Fitting a nanobody to the helical face of a DUF7426 protein

This site posed a mixed chemical problem: acidic and amide side chains, which need polar partners when buried, lay among tyrosines, methionines and isoleucines, which offer greasy surface. The target was a DUF7426 domain-containing protein from an unclassified Curtobacterium, possibly just one domain of it. All structures and outcomes here came from prediction, not from an assay.

Target: MTFRDYYELADPLVLPIRGKGYEIPPATASAVVRYRKYQGLIERLQAGEEGVVITDADRITDDEYQRMFLGSALDEMRADGIHPGVIEHAATTAMGDAMAGREVAERMWNSIDPKASKPEPTPAPETDSTPSPSTDEATTTS

Starting nanobody: QVQLQESGGGLVQPGGSLRLSCAASGTTISRNNMGWYRQAPGKERELVASINFIGITTYAESVEGRFTISRDNVKNTLYLQMNSLKPEDTAMYYCRDYVGDSWGQGTQVTVSS

Numbering runs sequentially along each chain, not by an antibody scheme. Every edit was in the binder, and each design was compared with the parent, meaning the best design up to that point.

Changing N to G at position 33 in CDR1 and F to H at position 53 in CDR2 was predicted to weaken the interface. N33 had hydrogen bonded to the target's Q46 and rested against I42, whereas glycine hardly reached either. H53 gained a hydrogen bond to the target's Q39 but lost the phenylalanine's contact with M99. Either loss could have mattered.

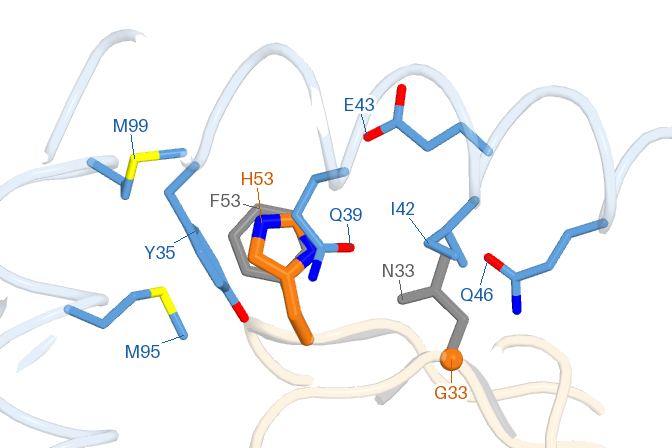
N to G at 33 and F to H at 53 near target Q39, I42, Q46 and M99, with the old binder laid onto the new pose, old side chains gray, new ones orange and target residues blue. These views use one predicted model apiece and draw its polar contacts as dashes; the text counts only contacts that most of the models share.

R to G at position 31 in CDR1, with I to P at position 54 in CDR2, produced much looser predicted binding. R31 had formed salt bridges with the target's D62 and E88 and lain against Y65, while I54 touched M95. The variant could not be placed reliably, so I could only infer that losing those side chains, or altering loop flexibility, hurt.

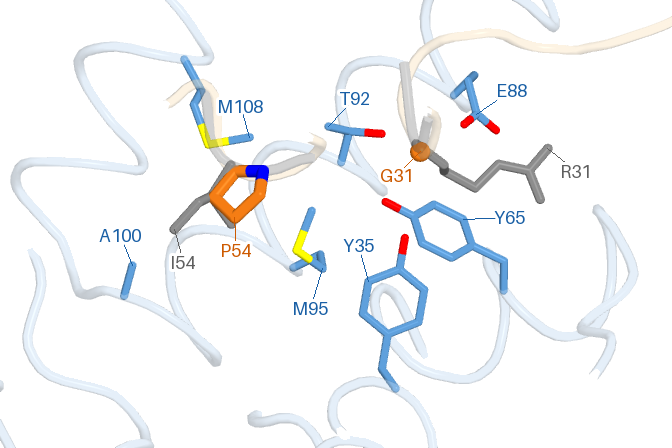
R to G at 31 and I to P at 54, laid onto the parent's pose near target Y65, E88 and M95.

For modelled binding, T to N at position 28 in CDR1 plus R to L at position 31 was harmful. T28 had leaned on the target's E88, and leucine offered the nearby acids no charge. With no dependable pose, the cause stayed open.

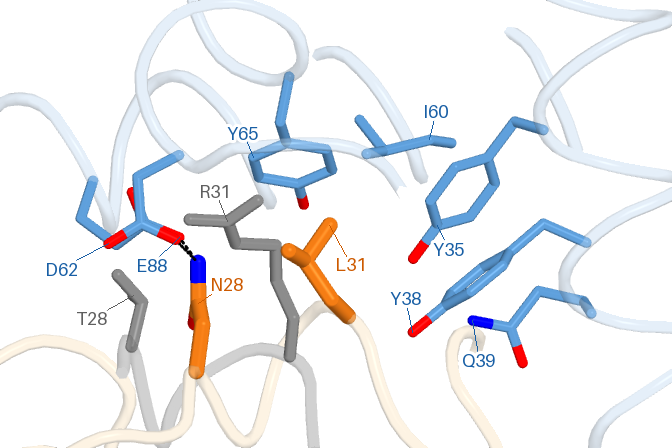
T to N at 28 and R to L at 31 near target D62, Y65 and E88.

Once R to A at position 31 and F to V at position 53 were made, the predicted interaction was badly undermined. Both shrank large side chains, including the ring that had spanned the target's Y35, Q39, M95 and M99. The new placement was uncertain.

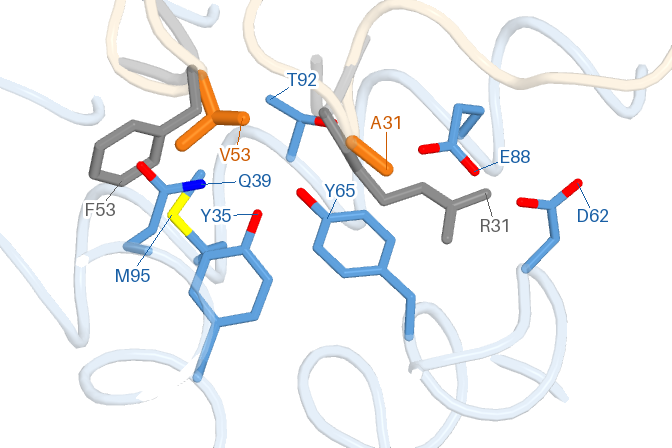
R to A at 31 and F to V at 53 near target Y35, D62, E88 and M95.

Under R to Y at position 31 alone, the interface was expected to be weaker. No trustworthy pose emerged, but this design isolated the position: in this parent, a neutral ring apparently could not replace arginine beside the target's D62 and E88.

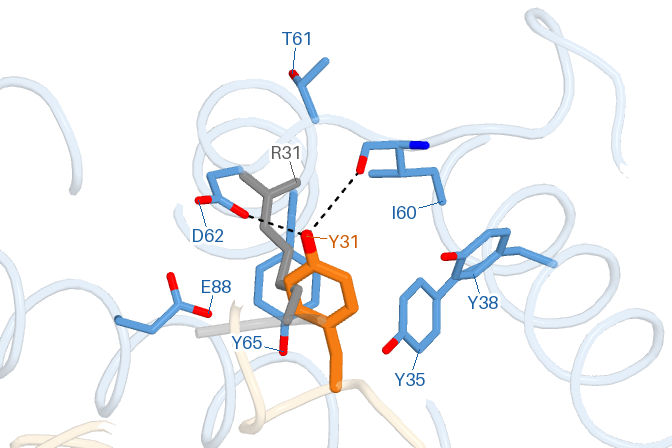
R to Y at 31 near target D62, Y65 and E88.

N to R at position 33 with F to V at position 53 gave far looser computed binding. A long cation replaced the compact amide beside the target's I42 and Q46, and valine offered less surface to the methionines. Crowding was plausible, though there was no reliable structure to check.

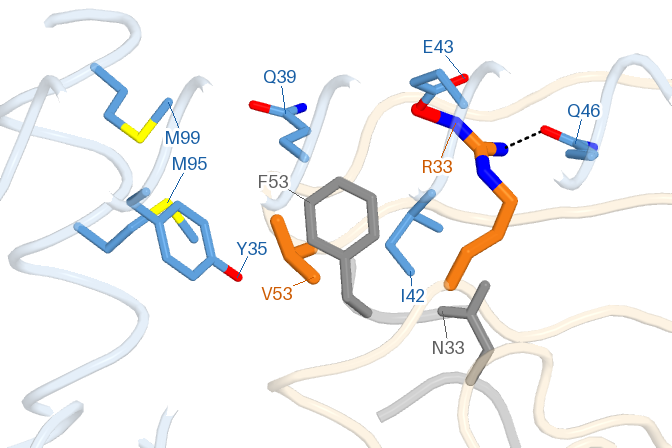
N to R at 33 and F to V at 53 near target I42, Q46, M95 and M99.

Pairing R to F at position 31 with F to V at position 53 was predicted to harm binding. F31 still lay against the target's D62 and Y65 but could form no salt bridges, and V53 kept Y35, Q39 and M95 while losing M99. Much of the packing survived, which apparently was not enough.

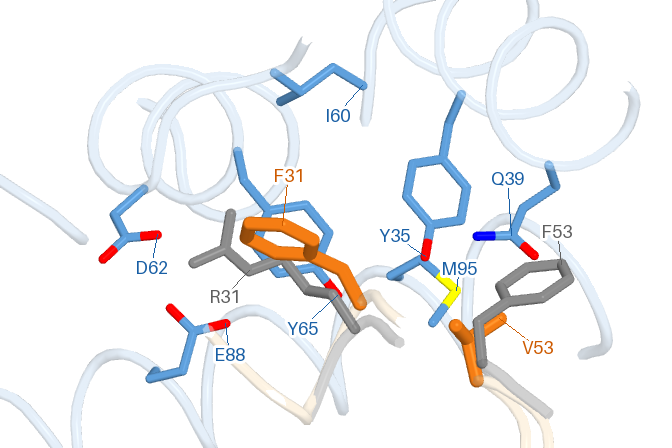
R to F at 31 and F to V at 53 near target Y35, D62, Y65 and M95.

With R to F at position 31 and Y to N at position 98 in CDR3, the modelled interaction was severely undermined. Besides the arginine's charge, this removed the ring resting on the target's Q46. The pose was too uncertain to apportion blame.

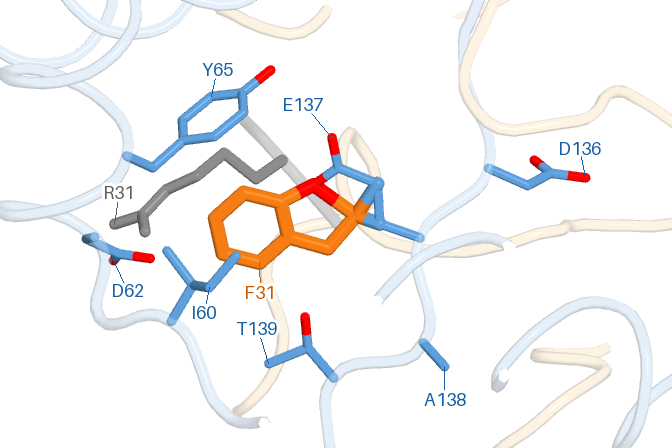
R to F at 31 near target I60, D62 and Y65.

Under T to R at position 28 and I to V at position 54, the predicted interface was neither clearly stronger nor weaker. R28 touched the target's E88 as threonine had, without forming a salt bridge. V54 kept M95 and also reached A100, so it remained a nonpolar residue on a nonpolar patch. The original parent stayed.

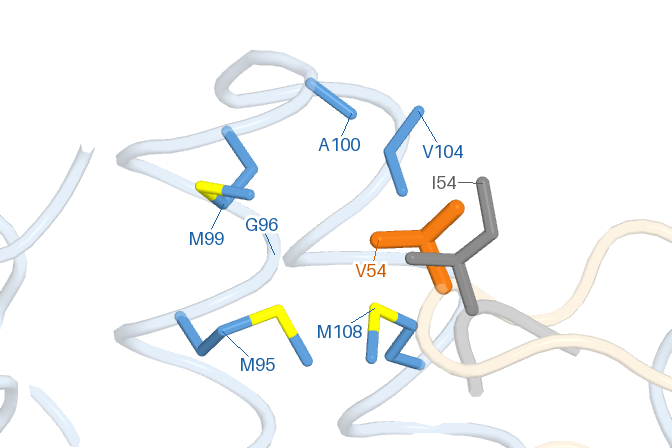
I to V at 54 near target M95 and A100.

V to N at position 99 in CDR3 produced much tighter predicted binding. Valine had only packed against the target's I42. Asparagine kept that contact and added a hydrogen bond to Y38 and a backbone hydrogen bond with R59, suggesting that this spot had polar partners going unused. The binder also shifted, and its R31 gave up the salt bridge to the target's E88. This design became the parent.

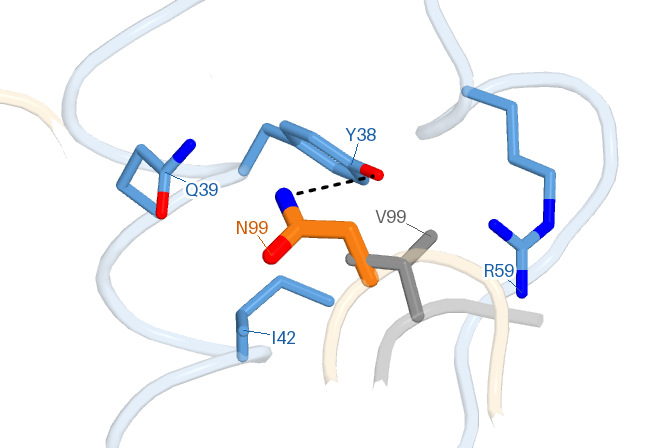
V to N at 99 near target Y38, I42 and R59.

For computed binding, T to N at position 28 with N to G at position 32 in CDR1 was very harmful. N28 preserved the hydrogen bond to the target's D62 that T28 now made, and position 32 had held no steady contact. Elsewhere, though, the binder's N33 left I42 and its N99 lost the bond to R59. Glycine may have loosened the loop.

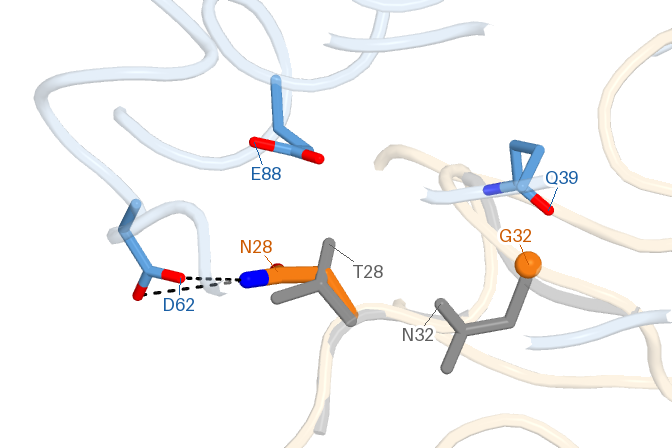
T to N at 28 and N to G at 32 near target Q39, D62 and E88, with the old binder laid onto the new pose.

Once F to L at position 53 and I to T at position 54 were made, the predicted interaction was greatly weakened. L53 fell short of the target's M99, and T54 traded M95 for M108. Together they probably covered the methionine patch less well.

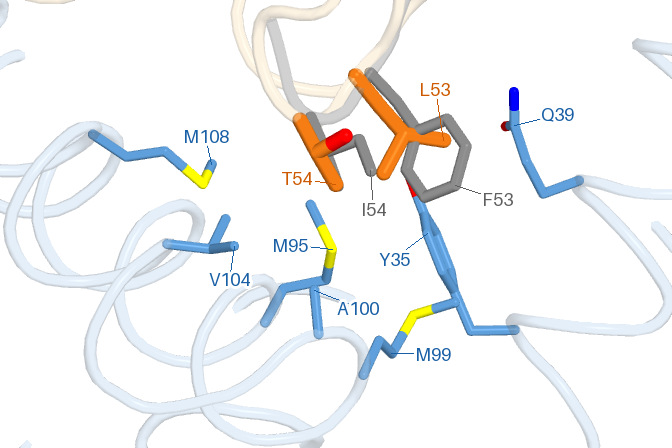
F to L at 53 and I to T at 54 near target M95, M99 and M108.

Under S to D at position 30 in CDR1 and I to T at position 54, the modelled interface became far weaker. The serine had hydrogen bonded to the target's E88 and T92. Aspartate, unable to donate those bonds and probably repelled by E88, only grazed H89 and T92. T54 again left M95, this time for A100. The binder's R31 regained its salt bridge to E88 without rescuing the design.

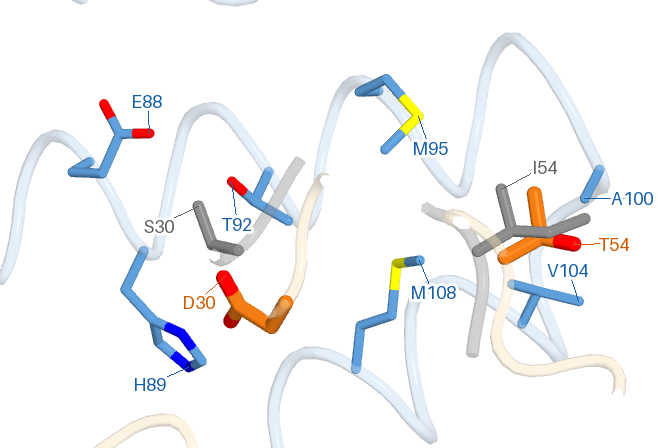
S to D at 30 and I to T at 54 near target E88, T92, M95 and A100.

F to P at position 53 with G to L at position 55 in CDR2 gave tighter predicted binding. Proline kept only the target's Q39, giving up Y35, M95 and M99, while leucine reached M108 from a position that had made no steady contact. The binder's I54 now touched both M95 and M108, and its framework V74 gained I112. Proline may have reshaped the loop to suit the leucine, but neither edit was tried alone. Both were carried forward.

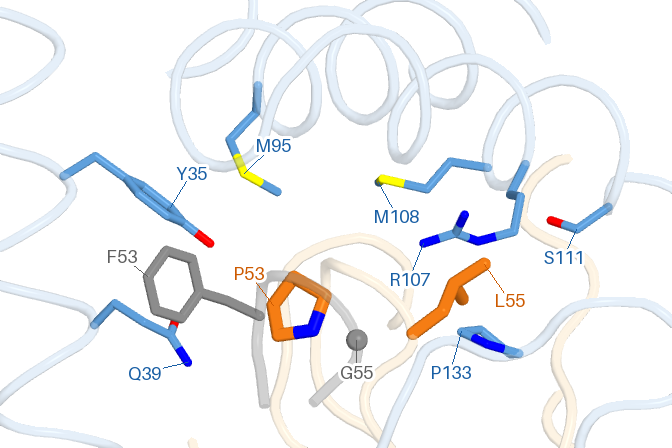
F to P at 53 and G to L at 55 near target Q39, M95 and M108.

For predicted binding, R to Y at position 31 with I to Y at position 56 in CDR2 was about inconsequential. Y31 lost the salt bridge to the target's D62 and hydrogen bonds to the I60 and T61 backbone. However, it spread across D62, Y65, E88, A91 and T92 and hydrogen bonded to Q66, which may have compensated. Position 56 made no steady contact before or after. The cost of tyrosine at 31 evidently depended on context, and the parent stayed.

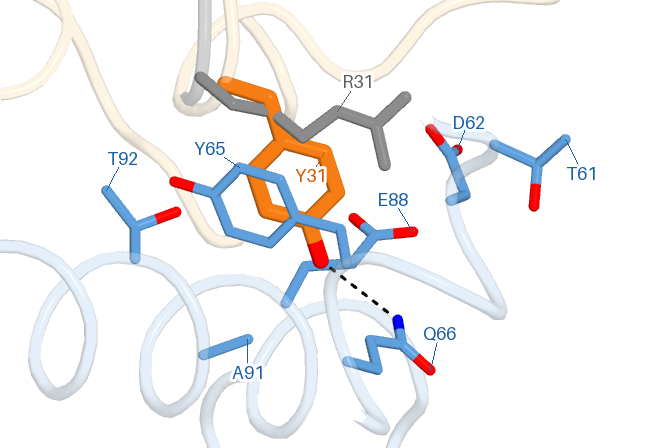
R to Y at 31 near target D62, Y65, Q66, E88 and T92.

With P to Q at position 53 and T to H at position 57 in CDR2, the computed interaction was sharply undermined. Q53 regained the target's Y35 and M95 and hydrogen bonded to Q39, while position 57 stayed out of steady contact. Those local gains did not explain the result. The binder's V74 slipped off G85 and V86, so the loop may have seated the whole nanobody less well.

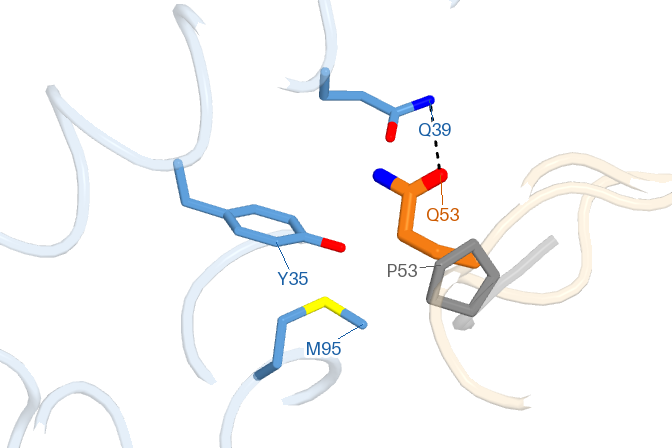
P to Q at 53 near target Y35, Q39 and M95.

Under I to F at position 54 and G to T at position 100 in CDR3, the interface was predicted to be stronger. Isoleucine had touched the target's M95 and M108. The ring instead lay across M95, G96, M99 and A100, recovering methionine surface once covered from position 53. The binder's N52 also gained a hydrogen bond to the target's E43. Position 100 made no steady contact either way, so phenylalanine seemed the likelier contributor, though it was not isolated. Both edits were kept.

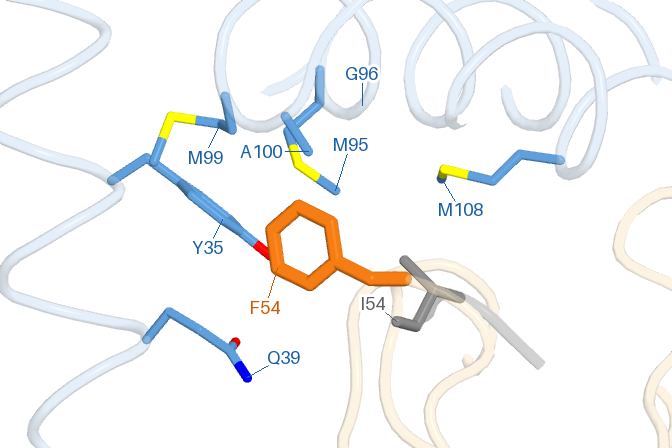
I to F at 54 near target M95, G96, M99 and A100.

That design was the overall best, with a confidently modelled interface and far better predicted binding than the start. It carried P53, F54, L55, N99 and T100.

Final nanobody: QVQLQESGGGLVQPGGSLRLSCAASGTTISRNNMGWYRQAPGKERELVASINPFLITTYAESVEGRFTISRDNVKNTLYLQMNSLKPEDTAMYYCRDYNTDSWGQGTQVTVSS

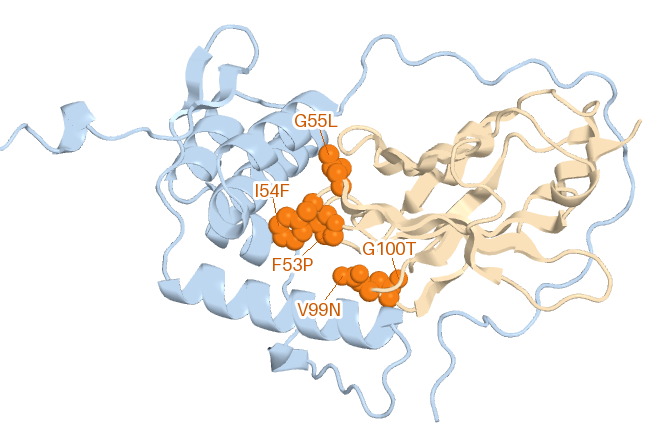
The whole final complex, with the target pale blue, the binder pale orange and side chains that differ from the start as orange spheres.

Overall, the predictions favored polar partners on either side of a hydrophobic CDR2. The best-supported choice was asparagine at binder position 99, bonding to the target's Y38 and R59. The methionine patch suited F54 over the target's M95 and M99 and L55 against M108, with P53 preceding them. In CDR1, the favored residues were a small hydroxyl at 30 for the target's E88 and T92, arginine at 31 for D62, and a compact amide at 33 for Q39, E43 and Q46. Tyrosine at 31 was tolerated only in a later background. The binder's Y98 on Q46 and V74 on G85, V86 and I112 rounded out the site, while framework contacts with the target's probably flexible tail were never probed by an edit.

The predictions argued against an acid at 30, small or aliphatic residues at 31, glycine at 32 or 33, arginine at 33, threonine or proline at 54, and replacing the proline at 53 once it was there. Those warnings came from paired edits, so they apply most firmly to the combinations tried.